# A helical minibinder against an Actinomycetota response regulator

The target was a response regulator from Actinomycetota, and the sequence used may represent a single domain of it.

Target sequence: MHASSELPRIVVVDDDRTIRDVVSLTLRSSGQIDVVGLAADGTEAMRVVDTEQPDVVLLDLMLGAERGTDLIPQLLRSAPRTMIAMMTSVPAELEELNSLRAGAFVYYEKTMLSALARFIADDLSLFQRALGGEDVVAPSSLRRRAEPTS

Starting 79-residue binder: RRYREELTREYLKRFRSSLRELYRTLLEIVEELMEEEDDDDDDDEEEREELRELRERVERRKEEFEEEFREFMEEFLRR

Co-folded model of the target and the binder:
Amino acid sequence: MHASSELPRIVVVDDDRTIRDVVSLTLRSSGQIDVVGLAADGTEAMRVVDTEQPDVVLLDLMLGAERGTDLIPQLLRSAPRTMIAMMTSVPAELEELNSLRAGAFVYYEKTMLSALARFIADDLSLFQRALGGEDVVAPSSLRRRAEPTS
Amino acid sequence: RRYREELTREYLKRFRSSLRELYRTLLEIVEELMEEEDDDDDDDEEEREELRELRERVERRKEEFEEEFREFMEEFLRR
Repeated sequence: MHASSELPRIVVVDDDRTIRDVVSLTLRSSGQIDVVGLAADGTEAMRVVDTEQPDVVLLDLMLGAERGTDLIPQLLRSAPRTMIAMMTSVPAELEELNSLRAGAFVYYEKTMLSALARFIADDLSLFQRALGGEDVVAPSSLRRRAEPTS
Repeated sequence: RRYREELTREYLKRFRSSLRELYRTLLEIVEELMEEEDDDDDDDEEEREELRELRERVERRKEEFEEEFREFMEEFLRR
């Protein structure tokens, strides 16, 4: 019932081993994140996410011959309560809207990595409240859109 | 057609710039972690060696991206 004292459990999906290693190390060193799985492609991602049922999937847009956003429906069918967060080198102005339309909750540029653990914690809290039906403030990485006044 | 080619070139330039910034960011992070290890009383030589190896991998991956991007652009412009 109360898992609030446990660290968010995260799977990182990125086809570049060096990037996966730096991301994993950065998040673990923060002391705020439990990296429970790593995946290099869609097949591995589906397996790891199904097994681990993480709180967050950090999903690269450019996964070799695959686009990460194409995986989102399958990931959500397997883990319907996970927050899909893009984490990519592609600038937000180019692909953020498409990613949200595909089902991602938030879009992180990889250059945000040094502060990423904090953004993830804040955005996961918002995501979980939204799943519970609360009106929430938009996640910080995309959220200059005007608040609905209704 | 030239309009679509111009937009594609602009997209690719933005992508290249983002990748260069990414590799700079990764190096800064690894170097910060190396400094934290040096300031710690922890004598774990294995962690220090792992960080040095990771820094070298980041540098090599950066060089590989630059070469891959250059090769891609040469093919793109040839068409």

The site combined a target helix spanning R17 to S29, the preceding D16, and two nearby stretches, S89 to E95 and K110 to S114. Binder helix 1 ran across both stretches and reached the target helix, while binder helix 2 met the target between D16 and L25.

All structures and shifts in binding came from computation, not experiment. Each mutant was compared with its parent, the best design at that point, and its edits were discarded unless it replaced that parent. Edits always refer to the binder.

## The ends of the interface

In Y11M+I29T, binder Y11 had rested on target L94, and binder I29 on target T26, L113 and S114. The mutant ranked lower than the starting design. It could not be placed reliably on the target, so new contacts were unknown. Smaller side chains may have left either patch less well covered.

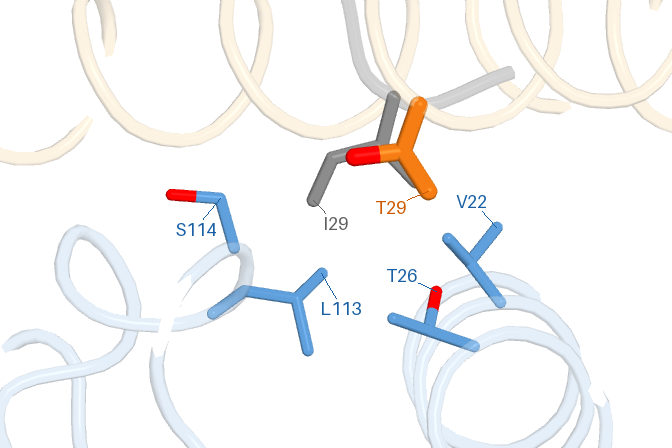
Binder edit I29T, with the old side chain in gray, the new one in orange, and target V22, T26, L113 and S114 in blue. Here and below, any dashes link polar atoms that lie close in one sampled model; the text counts only contacts that most of the models share.

Y11N+V58F replaced the same tyrosine over target L94, along with a helix 2 valine that touched target T18. The predicted effect was strongly negative. No dependable model of the complex emerged. Asparagine offers a leucine little nonpolar surface, and phenylalanine may have been too bulky beside T18, but the two effects could not be separated.

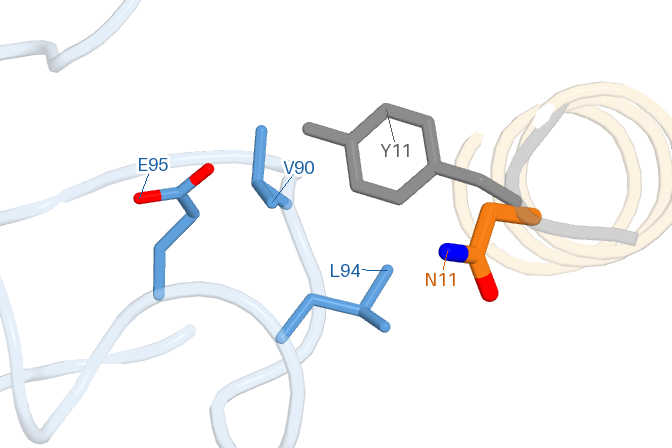
Y11N near target V90, L94 and E95, with the mutant laid onto the parent's pose.

L33T+L51Y changed two binder leucines near target L25, with L33 lying against it and L51 only grazing it. Computed binding went down, and the binder's placement became uncertain. A small polar threonine may have covered L25 poorly, or the tyrosine may have crowded it.

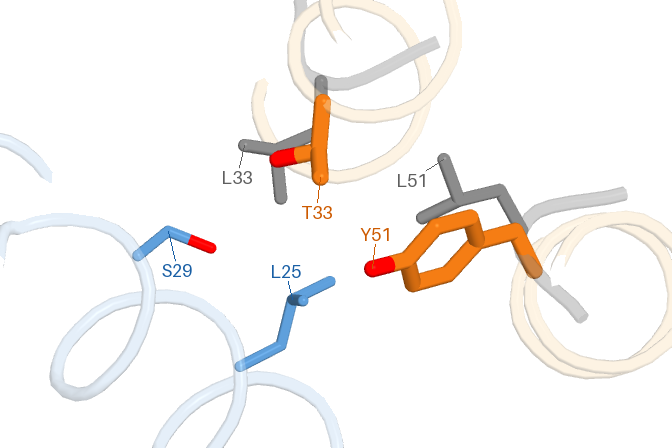
L33T and L51Y beside target L25 and S29.

## The S89 loop and the surrounding contacts

F15Y+L19E altered a phenylalanine that contacted target V90 and a leucine that contacted target S89. The mutant scored above the starting design and became the parent. Binder Y15 reached both S89 and V90, binder E19 hydrogen-bonded to S89, and binder Y11 gained a hydrogen bond to target E95. More polar side chains may have suited this partly polar loop, although no single edit or contact could be credited.

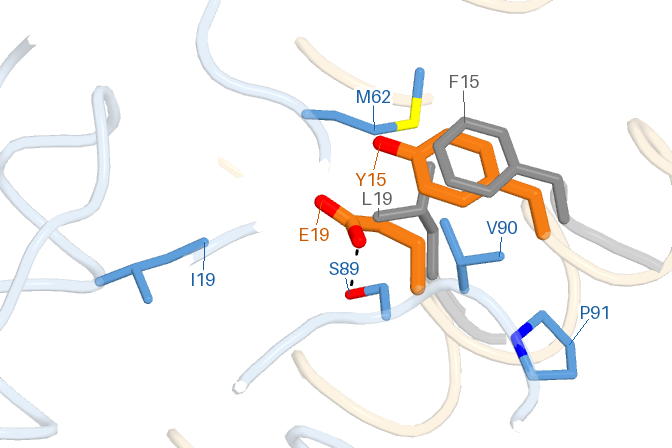
F15Y and L19E with target I19, M62, S89, V90 and P91.

R14L+R57Y exchanged two binder arginines. R14 had touched target P91 and formed a salt bridge with E93, while R57 had bridged to target D21 and touched T18, close to the like-charged R17. Computed binding fell sharply. The complex could not be modelled with confidence, but removing the partners of two acidic target residues was a plausible cause.

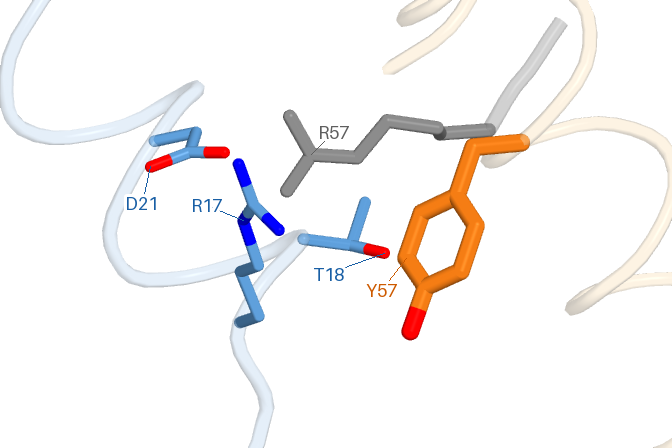
R57Y with target R17, T18 and D21.

In R14K+L22V, the arginine had contacted target P91 and E93, and the leucine had lain against target K110. The predicted effect was positive, and both edits were carried forward. Binder K14 kept the E93 salt bridge and touched target L94, while binder V22 contacted target S89 as well as K110. Keeping the charge and the nonpolar character in smaller side chains may have allowed a closer fit.

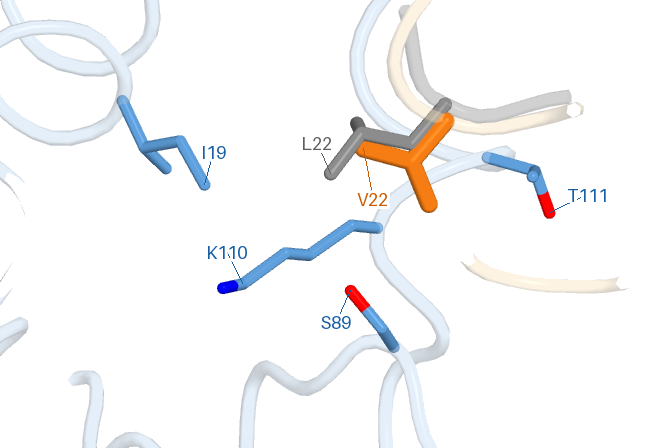
L22V among target I19, S89, K110 and T111.

Y15N+E21A replaced a tyrosine that spanned target M62, S89 and V90 and a glutamate that leaned on target T111. This mutant ranked lower than the parent. Both new side chains made only glancing contact, and binder E19 lost its hydrogen bond to S89. Thinner coverage of the target loops probably contributed, though either edit could have been responsible.

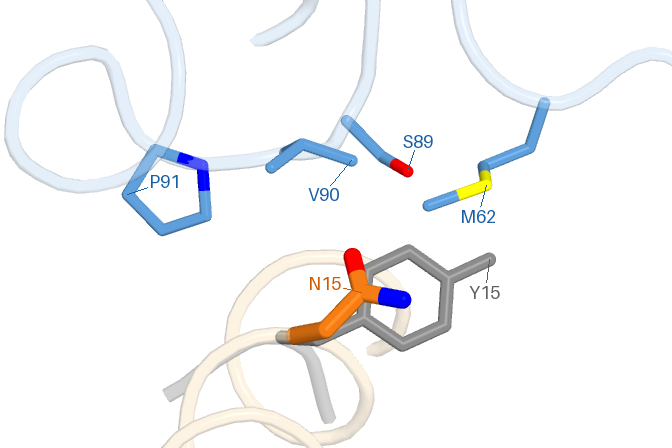
Y15N beside target M62, S89, V90 and P91.

Before the edits E19S+R61K, binder E19 had hydrogen-bonded to target S89, and binder R61 had formed a salt bridge with target D16. Computed binding was essentially unchanged, so the parent stayed. The lysine preserved the bridge, whereas the serine scarcely reached S89. This suggested that the E19 hydrogen bond was dispensable and that either basic residue could pair with D16.

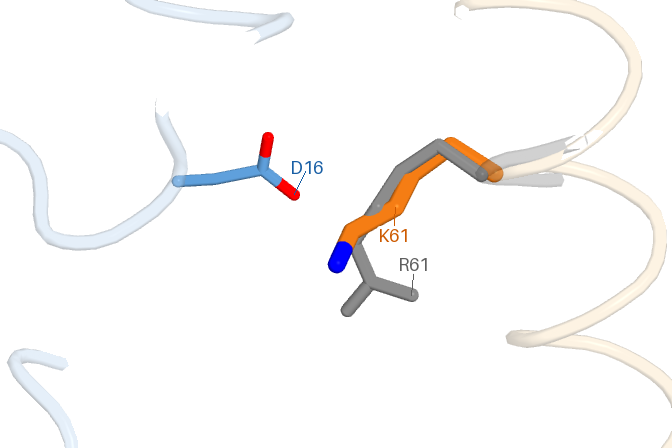
R61K next to target D16.

K14I+I29W changed the lysine contacting target E93 and L94 and the isoleucine seated among target T26, L113 and S114. The mutant scored far below the parent. Binder I14 touched target P91 and L94 but could not form the salt bridge, and binder W29 retained only L113. The lost charge pair, a poorly fitting indole ring, or both may have accounted for the drop.

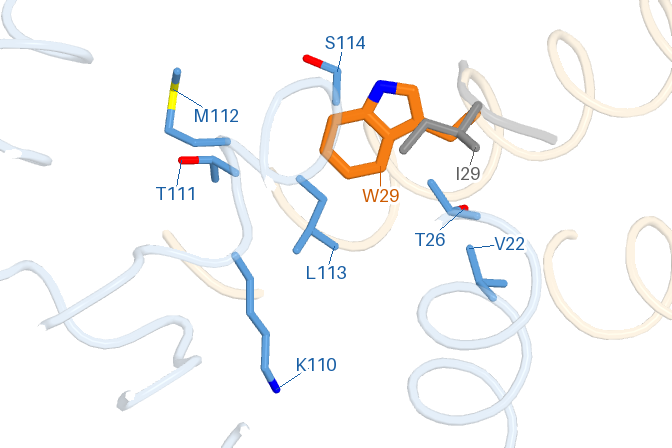
I29W with target V22, T26 and the stretch from K110 to S114.

In S18R+L54Y, the serine had hydrogen-bonded to the backbone of target S89 and touched P91, and the leucine had contacted target V22. The pair was predicted to weaken binding. Binder R18 formed a salt bridge with target E109 but lost the backbone bond and approached the positively charged target R145. Binder Y54 spread over target D21, V22 and L25, while binder V22, T25 and V30 each lost contact elsewhere. The larger side chains may have disturbed the seating of helix 1.

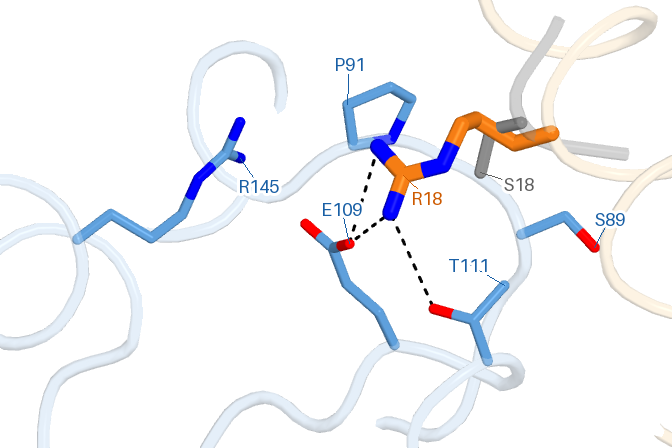
S18R with target S89, P91, E109, T111 and R145.

## The target helix and the K110 loop

L26Y+L33F+E50F replaced leucines that touched target V22 and L25, respectively, and a glutamate with no persistent target contact. Computed binding went up, and the mutant became the parent. Binder Y26 contacted target I19, V22, V23, K110 and L113 and hydrogen-bonded to the K110 backbone. Binder F33 covered target L25, T26 and S29, whereas F50 stayed off the interface. Fuller packing by Y26 and F33 was the likeliest explanation, even though binder E19 lost its bond to target S89, but none of the edits was tested alone.

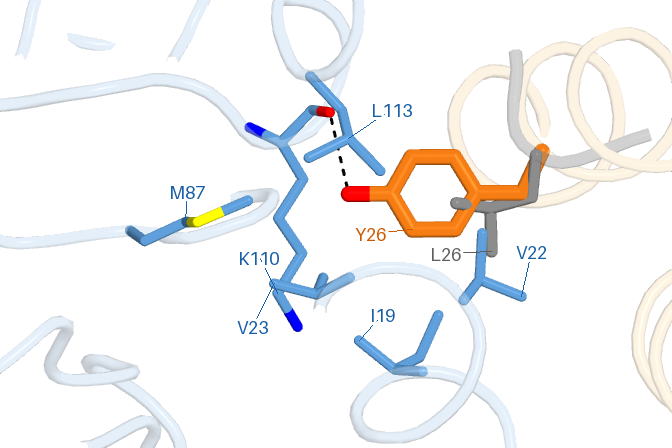
L26Y among target I19, V22, V23, M87, K110 and L113.

Of the binder residues changed in E36R+D42S+V58T, only V58 had engaged the target consistently, at T18. The mutant ranked about level with the parent. Threonine, similar in shape to valine, kept that contact, and the other two positions still found no regular partner, which probably explained the neutral result.

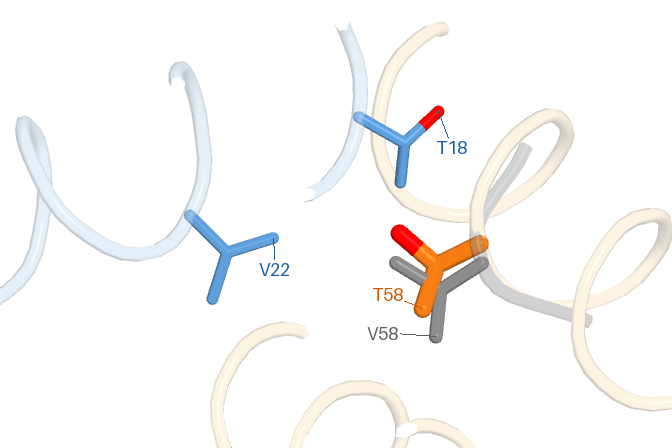
V58T beside target T18 and V22.

S17Y+Y23F+R61K altered a serine outside the interface, a tyrosine that touched target I19 and hydrogen-bonded to D16, and an arginine that bridged to target D16 and touched T18. The predicted effect was neutral. Binder F23 kept the I19 contact without the hydrogen bond, K61 kept the salt bridge, and Y17 made no lasting contact. The hydroxyl at binder position 23 therefore appeared to add little.

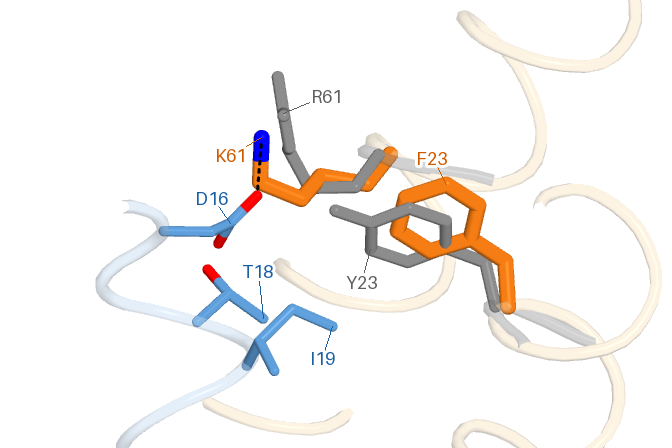
R61K and Y23F with target D16, T18 and I19.

In K14L+E21N+F33D, the lysine had contacted target E93 and L94, the glutamate target T111, and the phenylalanine target L25, T26 and S29. The edits were predicted to weaken binding greatly. Binder L14 retained only L94, and binder N21 and D33 hardly reached the target. The salt bridge was gone and a short carboxylate had replaced a ring over a leucine, either of which could have been costly.

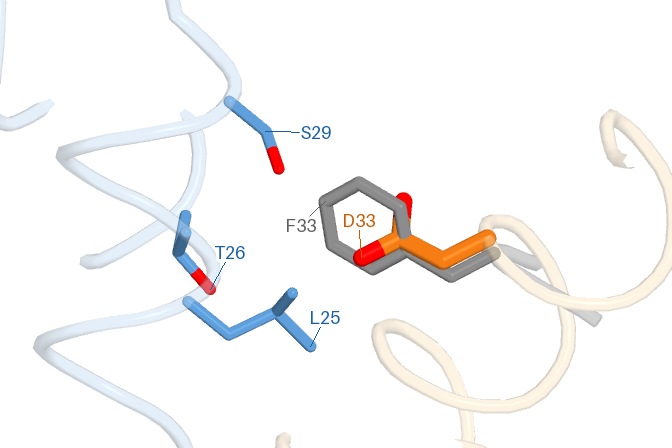
F33D facing target L25, T26 and S29.

K14T+Y26R changed the lysine paired with target E93 and the tyrosine lodged between the target helix and K110. This mutant ranked far lower than the parent, and its bound arrangement was unresolved. Threonine could not supply the salt bridge, and arginine would presumably have put a positive charge among nonpolar side chains and close to target K110.

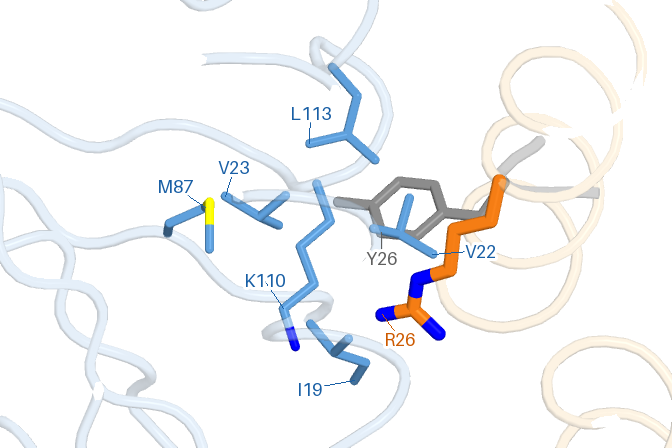
Y26R among target I19, V22, V23, M87, K110 and L113.

## The V90 to E95 edge and the centre of the site

Y15V+R61K replaced the tyrosine over target M62, S89 and V90 and the arginine at target D16 and T18. Computed binding stayed about the same. Binder V15 touched only V90, and K61 again maintained the salt bridge. A nonpolar contact with target V90, which the earlier asparagine had largely lost, may have been sufficient at binder position 15.

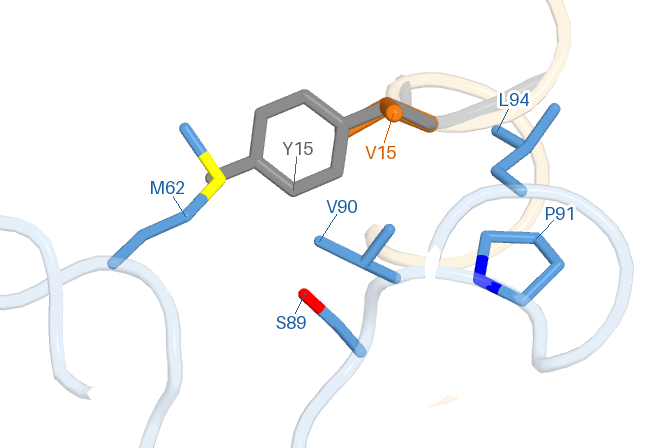
Y15V with target M62, S89, V90, P91 and L94.

In Y11H+Y26E+L51K, binder Y11 had contacted target L94 and E95, Y26 had sat between the target helix and K110, and L51 had touched target L25. The predicted effect was strongly negative, and the binder shifted on the target. Binder H11 kept only L94, and K51 still met L25. Binder E26 formed a salt bridge with target K110 and a hydrogen bond to S89, but the tyrosine's nonpolar contacts disappeared. The new polar interactions apparently did not make up for what the edits removed.

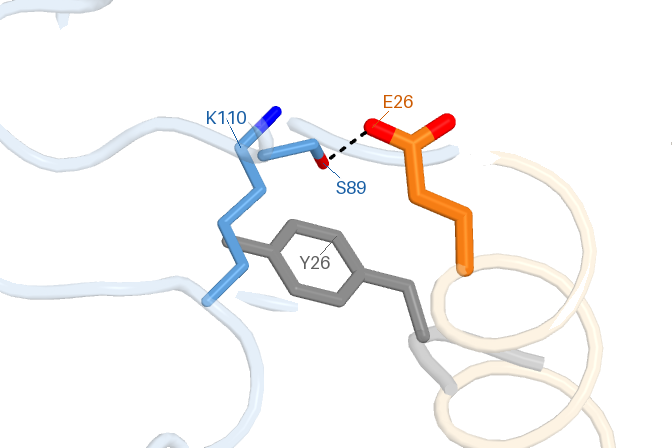
Y26E with target S89 and K110, with the parent binder laid onto the mutant's pose.

Y15V+T25I+D41G changed the tyrosine at target M62, S89 and V90, a threonine that brushed target T111, and a loop aspartate with no stable target contact. The mutant scored roughly even with the parent. Binder V15 touched M62 and V90, I25 settled against T111, and G41 remained off the interface. Valine again seemed adequate at position 15, and the added T111 contact brought no evident net gain.

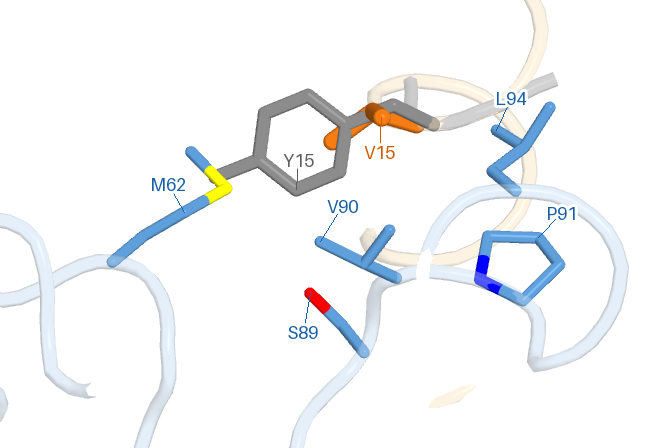
Y15V near target M62, S89, V90, P91 and L94.

Y11F+E19D edited the tyrosine that lay on target L94 and E95 and hydrogen-bonded to the latter, together with a glutamate that only skimmed target S89. Computed binding went down. Binder F11 kept L94 but lost E95. Binder D19 hydrogen-bonded to S89, while binder S18 lost its bond to the S89 backbone and K14 lost contact with L94. The missing hydroxyl or the rearrangement around S89 could have explained the decline.

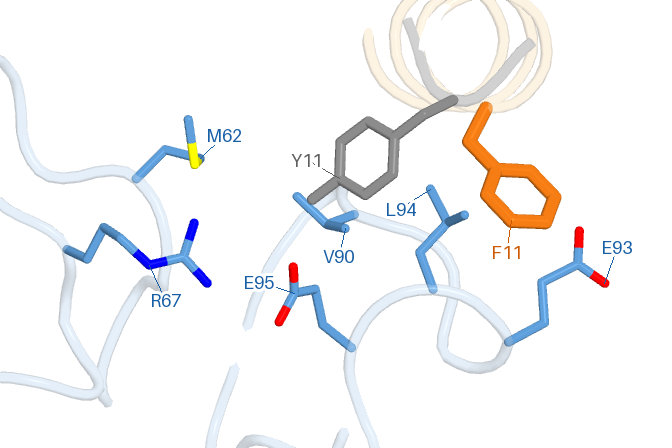
Y11F with target M62, R67, V90, E93, L94 and E95.

## The interface as a whole

The best design was the mutant produced by L26Y+L33F+E50F, which also carried F15Y+L19E and R14K+L22V. It ranked far higher than the starting design, and its interface was predicted with confidence.

Final sequence: RRYREELTREYLKKYRSSEREVYRTYLEIVEEFMEEEDDDDDDDEEEREFLRELRERVERRKEEFEEEFREFMEEFLRR

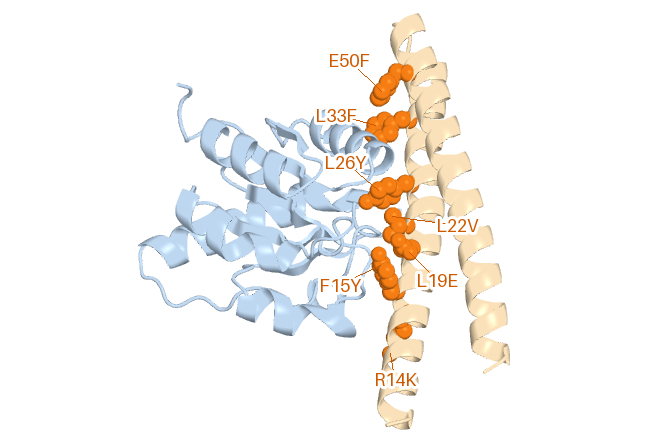
The whole final complex, with the target in pale blue, the binder in pale orange, and side chains that differ from the start as orange spheres.

The predictions favored a nonpolar centre built around binder Y26, whose ring lay between the target helix and the K110 loop and whose hydroxyl could bond to the backbone. Beside it, they favored isoleucine at binder position 29 against target L113, phenylalanine at 33 over target L25, and aliphatic residues at binder positions 22, 30, 51 and 54.

Around this centre, the preferred designs placed positive charges at binder positions 14, 57 and 61, opposite target E93, D21 and D16. Lysine or arginine served at 14 and 61. These designs also kept tyrosine at binder position 11 for target L94 and E95, a small serine at 18 for the target S89 backbone, and an aromatic residue or valine at 15 for target V90. Binder positions 23 and 58 tolerated phenylalanine and threonine, respectively.

Because edits always came in groups, the liabilities of individual positions remained inferences. The predictions disfavored mutants that removed the charge at binder position 14, replaced Y11, put a charge at 26, placed a small polar or acidic residue at 33, or added bulk at 18, 29, 54 or 58.